# Tuning a minibinder against Gp90

The target was Gp90.

Target sequence: MRKIERQMNTAISNGVDFKSSNTEVISYTNSSDVFLHGNLIARIGETWIELFDGGWQTNTTKSRLNAILAEHGCGNECVFQKNFQWFVNINNGKNEMSTVPFFSGMRLN

Starting binder sequence: MKELLDSLTDSQRLNLYVVLALKADGDELDAIIAGLSEEDQRYVRRQYEESKKQEERNPEQFRKMLEMIIKSEEFQAFAKEVMQ

Predicted structure:
């Protein structure tokens, strides 16, 4: 996990605002929004996470999303690329994993 | 087929509503989601619009992604249940 991603995750966990370089967290009462280069890439609620590609499916965006999922997800969830397509491994909360195509704005819980 | 749908999370089901609305090119969106809570209807409408923006930015990648979902057993079972 990159230093900036650890700082991002700490801000999400503590419910505080954070901004450094290209990464920003805006904290609300029951959720956090995460921006990369000013584009929304994630929303973290109490029982759900929403994933966005910020308009571009870059390696940096994928790295931020995977850091978020590693800290705040249901375990073993990740975004990965195969054959130029993004996919998500989803944990249904019963340790049953499924792989689905990524689409921007998709919700996990 | 019912057991396949029962393994889906609530969010996975909502995402399939979005795909169904996209497949119908938006004309049936209100009818498709009418049985959902107001909160879930707002999510599906918001996500439908986000998906349309994604399609405009990268049409080929979006079409390939959508085709993979539409061909899945989960989506086919879901579409039969909802559109009956």
């Amino acid at each position: 996990m990159r230093k900036i991603e650890r700082q991002m995750n700490t801000a999400i966990s503590n419910g505080v605002d954070f901004k450094s370089s290209n990464t920003e967290v805006i904290s609300y009462t029951n959720s956090s929004d995460v921006f990369l280069h000013g584009n929304l890439i994630a929303r973290i609620g109490e029982t759900w996470i929403e994933l966005f590609d910020g308009g571009w499916q870059t390696n940096t965006t994928k790295s931020r999303l995977n850091a978020i999922l590693a800290e705040h997800g249901c375990g073993n969830e990740c975004v990965f690329q195969k054959n130029f397509q993004w996919f998500v491994n989803i944990n249904n909360g019963k340790n049953e994993m499924s792989t689905v195509p990524f689409f921007s704005g998709m919700r996990l819980n | 087929m019912k057991e396949l749908l029962d393994s889906l999370t609530d969010s996975q089901r909502l995402n399939l509503y979005v795909v169904l609305a996209l497949k119908a090119d938006g004309d049936e969106l209100d009818a498709i989601i009418a049985g959902l809570s107001e909160e879930d209807q707002r999510y599906v409408r918001r996500q439908y619009e986000e998906s349309k923006k994604q399609e405009e930015r990268n049409p080929e990648q979006f079409r390939k992604m959508l085709e993979m979902i539409i061909k899945s057993e989960e989506f086919q079972a879901f579409a039969k249940e909802v559109m009956q």

Nothing was measured in a lab: every structure and outcome here was a computational prediction.

## Design 1: S11L+Q54E

The binder's S11, in helix 2, rested against target R107 and L108 and hydrogen-bonded to N109. Its Q54, in helix 4, hydrogen-bonded to the backbone of target S104. My read on S11L+Q54E was a large loss in predicted affinity.

No reliable binding pose emerged. Leucine may have crowded the target, or glutamate may have been repelled by nearby target D53, but the effects could not be separated. The starting binder remained the parent, the best design so far.

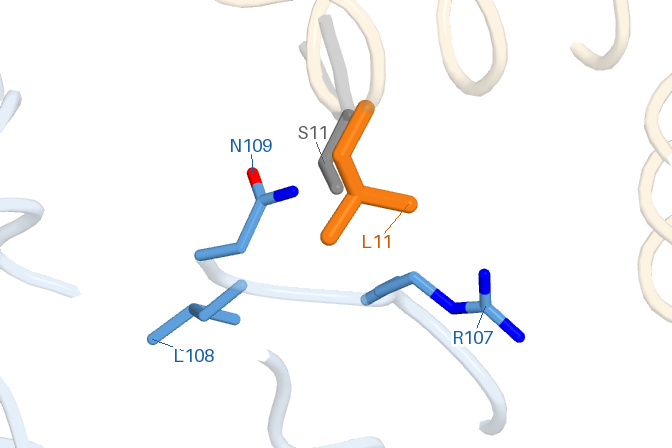
S11L is overlaid on the parent's pose, with the old side chain in gray, the new one in orange, and target R107, L108 and N109 in blue. Only one of the repeated predictions is pictured each time, with dashes for its possible hydrogen bonds; the text follows the consensus of the predictions, so the two can differ.

## Design 2: K64R

Binder K64, in helix 5, only grazed target Q85. For K64R, predicted binding came out about level with the parent, which was retained.

Arginine made the same glancing contact, suggesting that either positive side chain suited this peripheral spot.

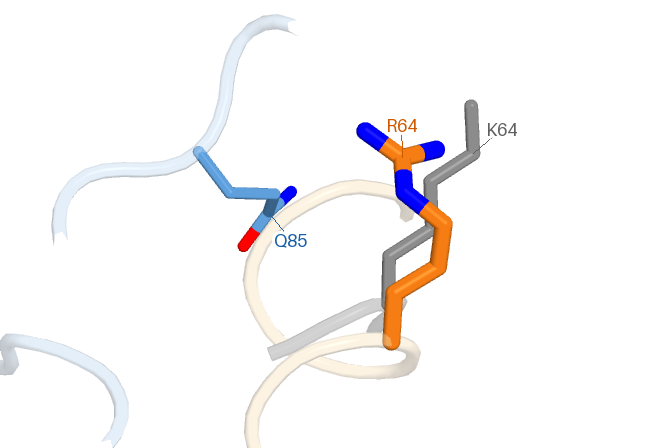
K64R is shown beside target Q85.

## Design 3: E50K+I69M

Binder E50, in helix 4, lay against target F52 and S104 and hydrogen-bonded to the latter. Binder I69, in helix 5, touched target P101. Our model estimated that E50K+I69M sharply diminished binding, and both mutations were dropped.

The binder could not be placed with confidence. Reversing a charge and replacing a branched side chain with a flexible one were both plausible causes.

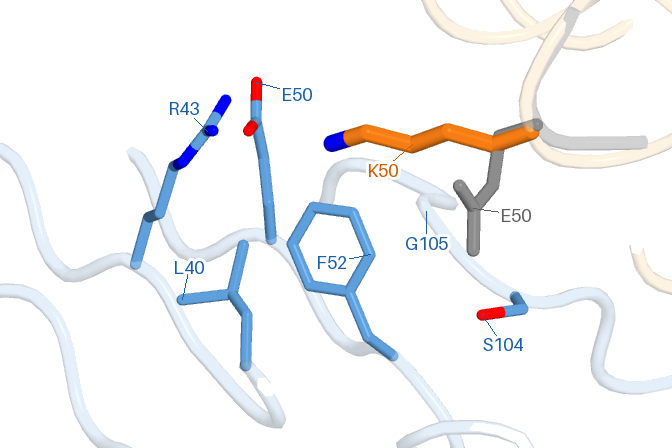
E50K is overlaid on the parent's pose near target R43, E50, F52 and S104.

## Design 4: Q54W

This mutation replaced the glutamine that bonded to the backbone of target S104. Going by the prediction, Q54W probably made no real difference to affinity, so the parent stayed.

Tryptophan hydrogen-bonded to target D53 and leaned on F103 and S104. Its broad ring and NH donor may have compensated for the lost bond.

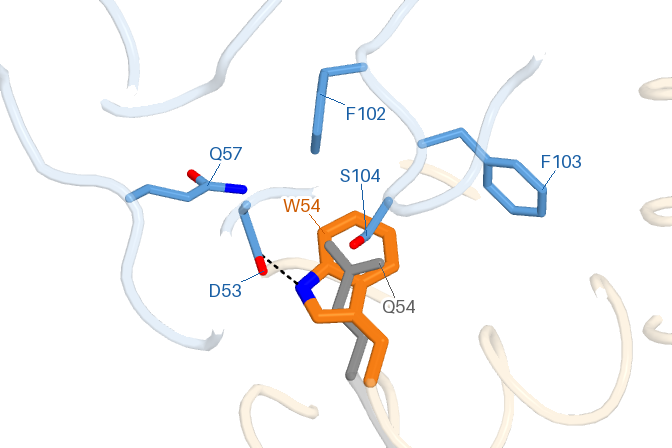
Q54W is shown with target D53, F103 and S104.

## Design 5: Q54R+R57Y

Binder Q54 bonded to target S104, while its helix 4 neighbour R57 formed a salt bridge with target D53 and touched G55. Predicted binding for Q54R+R57Y fell far below the parent's, and the pair was discarded.

There was no dependable pose to inspect. Tyrosine could not supply arginine's positive charge, although either mutation might have been responsible.

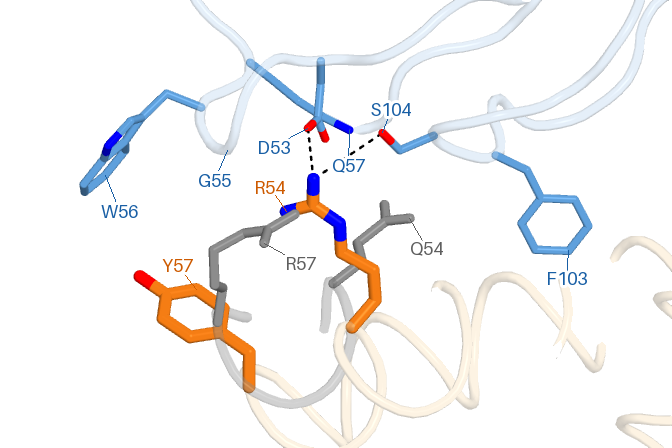
Q54R+R57Y is shown with target D53, G55 and S104.

## Design 6: S11D

Binder S11, tucked against target R107, L108 and N109, now changed alone. The model estimated that S11D greatly weakened binding, so serine stayed.

The complex was too uncertain to assign contacts. A negative charge might seem a good match for target R107, but this result and the leucine variant hinted at too little room for anything larger than serine.

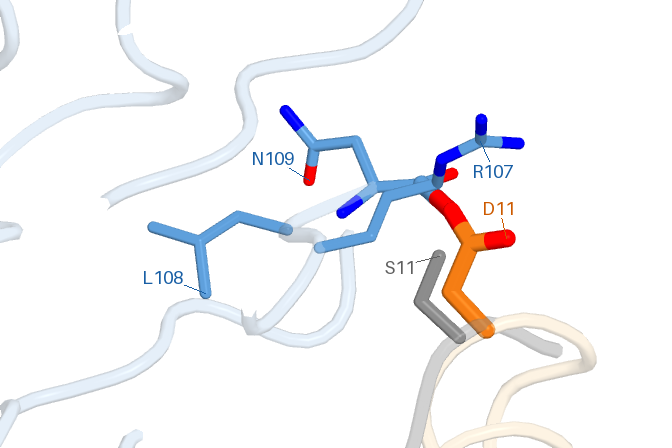
S11D is shown with target R107, L108 and N109.

## Design 7: S11G+A24D

The same serine changed alongside binder A24, a helix 2 residue without lasting target contact. My read on S11G+A24D was a probable gain in predicted affinity, and it became the parent.

G11 only brushed target R107 and N109, and D24 made no consistent contact. However, binder T9 gained a hydrogen bond to the backbone of target L108, and binder N15 settled against target M106. Removing the serine side chain may have allowed a closer fit, though A24D could also have contributed.

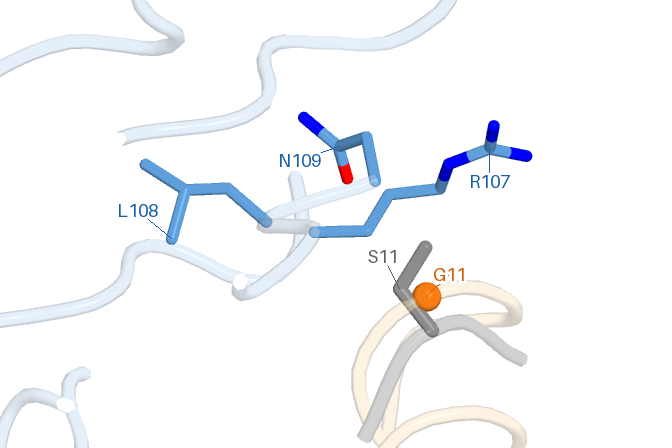
S11G is shown with target R107, L108 and N109.

## Design 8: N58L

Binder N58 sat in a loop, with no persistent hold on the target. For N58L, the result was a large loss in computed binding, and the parent was kept.

No trustworthy pose emerged, and contacts did not explain the loss. Asparagine often stabilizes turns, so it may have helped position the neighbouring helices.

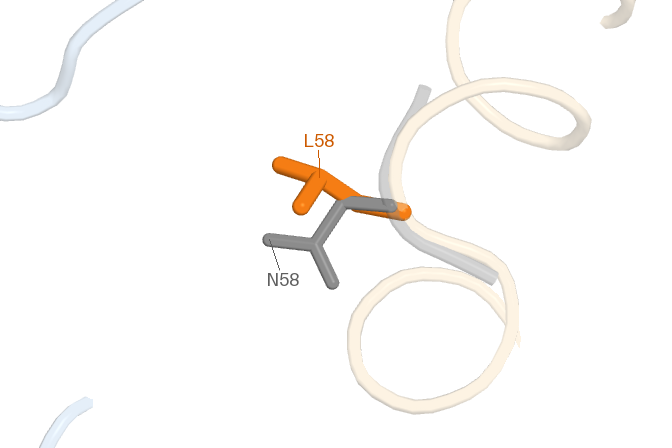
N58L is overlaid on the parent's pose, with no target residue close enough to draw.

## Design 9: T9L

Binder T9, in a loop, touched target N92 and N109 and bonded to the L108 backbone. Our model estimated that T9L diminished binding, so it was dropped.

Leucine still touched both asparagines but had no hydroxyl for the bond. Hydrogen bonds from binder S7 to target N92 and binder Q12 to target S98 also vanished. Binder G11 gained a bond to target N109, and binder V18 and L22 met target F103, apparently without making up the difference.

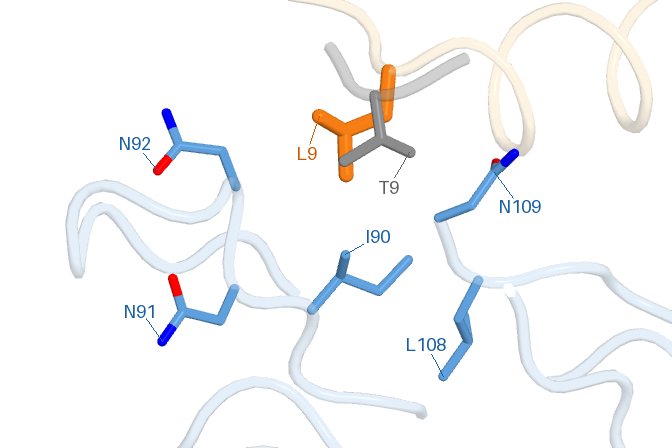
T9L is shown with target N92, L108 and N109.

## Design 10: T9S+E67D

T9, with its contacts to target N92, L108 and N109, changed together with binder E67, a helix 5 residue lacking a regular target partner. I read T9S+E67D as a likely gain in modelled affinity, and both mutations were carried forward.

S9 kept only the contact with target N92, and binder R57 lost its salt bridge. Meanwhile, binder G11 formed a backbone-to-backbone hydrogen bond with target N109, and binder N15 packed against target R107. The smaller serine may have let the backbones pair, but its effect was not isolated from E67D.

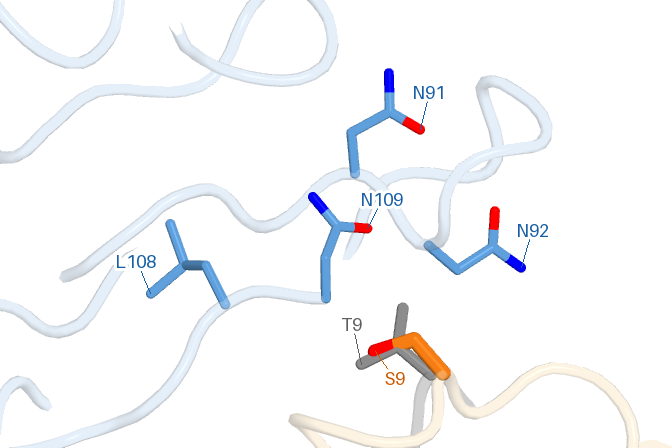
T9S is shown with target N92, L108 and N109.

## Design 11: S9A+Y43W

Binder S9 touched target N92. Binder Y43, in helix 4, lay against target E50 and R107 and bonded to the G105 and R107 backbones. Predicted binding for S9A+Y43W showed a loss relative to the parent, which stayed.

A9 touched target N109 instead. W43 kept tyrosine's packing but traded its backbone bonds for one to target E50. Binder E50 gained contacts with target F52 and S104, while binder R46 lost its salt bridge to target E50. Tryptophan's bulk or the missing serine hydroxyl could have been the cause.

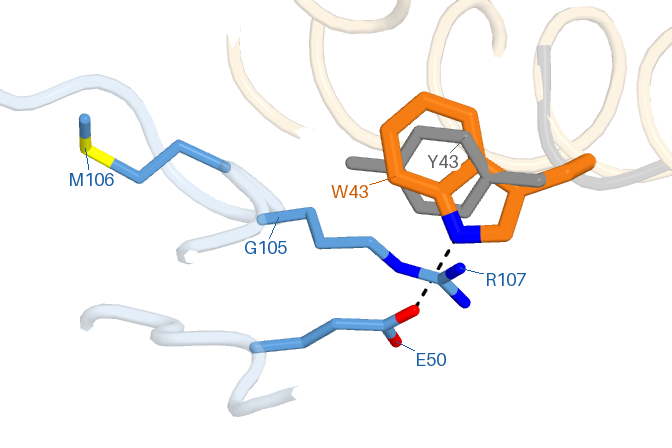
Y43W is shown with target E50, G105, M106 and R107.

## Design 12: Y43Q

The tyrosine contacting target E50, G105 and R107 now changed alone. Our model estimated that Y43Q boosted binding greatly, making it the new parent.

Q43 simply hydrogen-bonded to target E50. Binder V18 reached target F103, binder E50 met target F52, and binder Q47 moved its hydrogen bond from the backbone of target S104 to that of G105. The R46 salt bridge disappeared. The tryptophan variant had also bonded to target E50 and lost that bridge, so the likelier benefit was a slimmer side chain that let the surrounding interface settle.

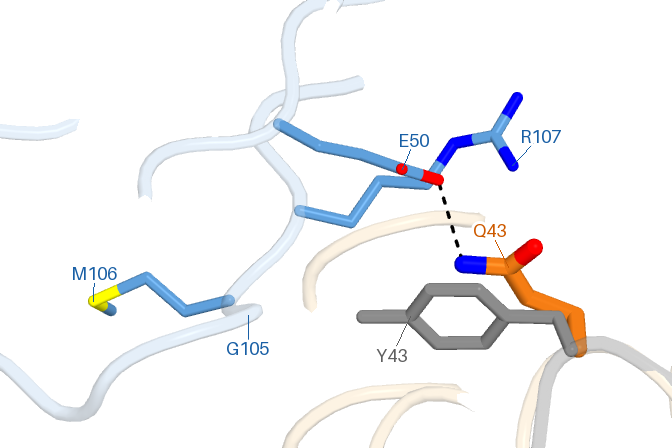
Y43Q is shown with target E50, G105, M106 and R107.

## Design 13: Q47S

Binder Q47, in helix 4, bonded to the backbone of target G105. My read on Q47S was probably no real difference in predicted affinity, and glutamine stayed.

Serine preserved that bond, and binder S51 added one to the backbone of target S104. Hydrogen bonding seemed to matter more here than length.

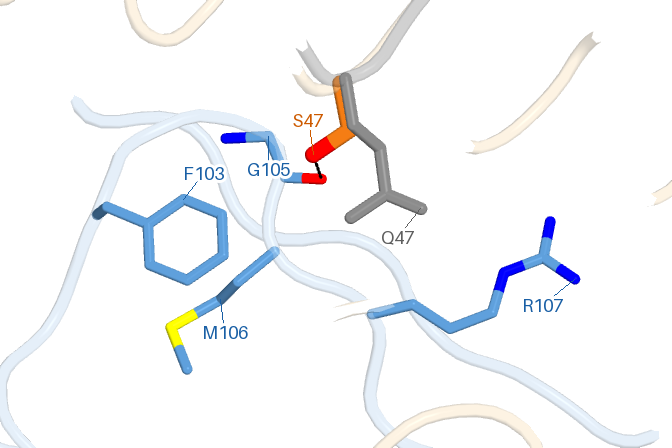
Q47S is shown with target F103, G105, M106 and R107.

## Design 14: V18M

Binder V18, in helix 2, rested on target F103. Computed binding for V18M was roughly at parity with the parent, which was retained.

Methionine met the same ring, while binder M65 lost contact with target Q85. Either hydrophobic side chain appeared adequate at position 18.

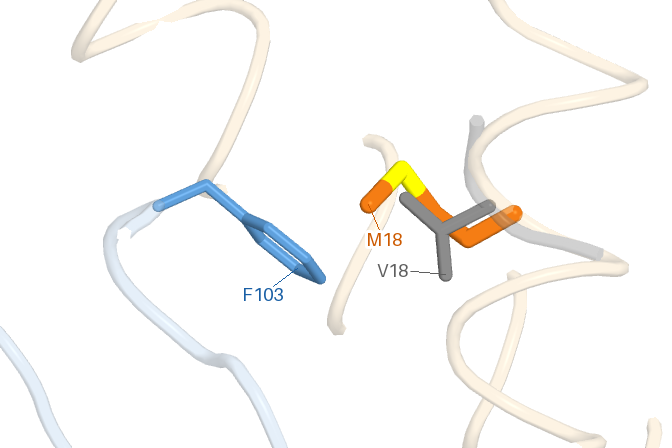
V18M is shown beside target F103.

## Design 15: M65Y+E74W

Binder M65, in helix 5, nestled against target Q85 and F103, while binder E74, in helix 6, skimmed target V100. The model estimated that M65Y+E74W severely reduced binding, and neither mutation was kept.

The binder's placement was uncertain. A rigid tyrosine may not have fitted where methionine could bend, though the tryptophan could also have interfered.

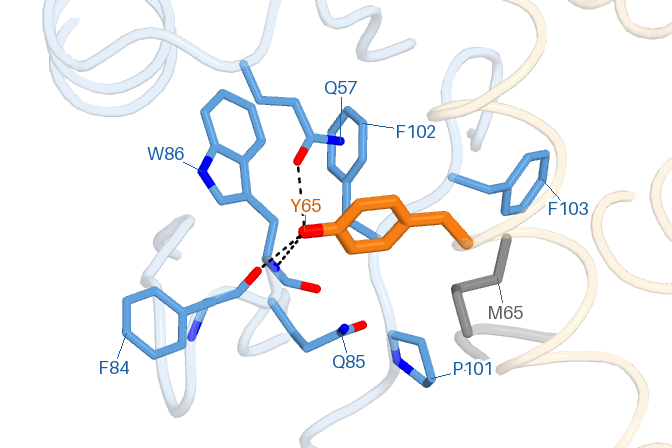
M65Y is shown with target Q85, P101 and F103.

## Design 16: Q54I+R57V

Binder Q54 touched and bonded to target S104. In this parent, binder R57 again formed a salt bridge with target D53 and also bonded to the G55 backbone. I read Q54I+R57V as a large loss in predicted affinity, leaving the parent unchanged.

No reliable complex was produced. Neither replacement side chain could make those polar bonds, and both branch near the backbone, which may have destabilized the helix.

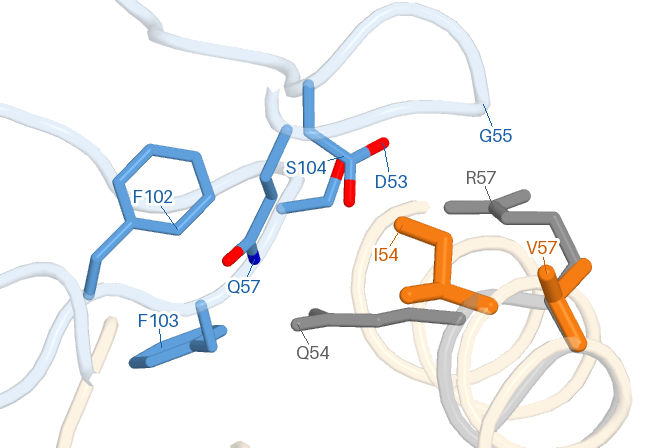
Q54I+R57V is overlaid on the parent's pose near target D53, G55 and S104.

## What Gp90 wanted from a binder

Design 12 was the best overall. It carried T9S+S11G+A24D+Y43Q+E67D, had a confidently modelled interface, and was predicted to bind far better than the start.

Final sequence: MKELLDSLSDGQRLNLYVVLALKDDGDELDAIIAGLSEEDQRQVRRQYEESKKQEERNPEQFRKMLDMIIKSEEFQAFAKEVMQ

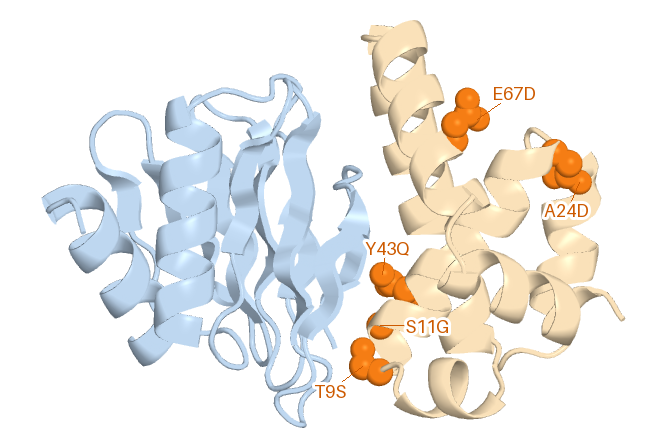
The final complex is shown with the target in pale blue, the binder in pale orange and the mutated side chains as orange spheres.

The predictions favored small binder residues near the end of the target chain: serine at 9 and glycine at 11, each introduced with a second mutation. Nearby, binder N15 bonded to the backbone of target R107, and binder Q12 to target S98. At binder position 43, facing target E50, they preferred glutamine to an aromatic ring.

The favored interface also kept polar side chains along helix 4: a hydrogen-bonding residue at 47, E50 and Q54 against target S104, and positive R57 against target D53. Hydrophobic binder residues V18, M65, M68 and I69 covered the target's F87, P101 and F103 patch, although M68 was never varied.

The predictions argued against larger residues at binder positions 9 and 11, and against leucine in place of N58. With less certainty about the individual culprit, they disfavored pairs that reversed the charge at 50, replaced both Q54 and R57, or put aromatic rings at 65 and 74. Overall, they favored a close backbone fit supported by polar bonds and modestly sized hydrophobic side chains.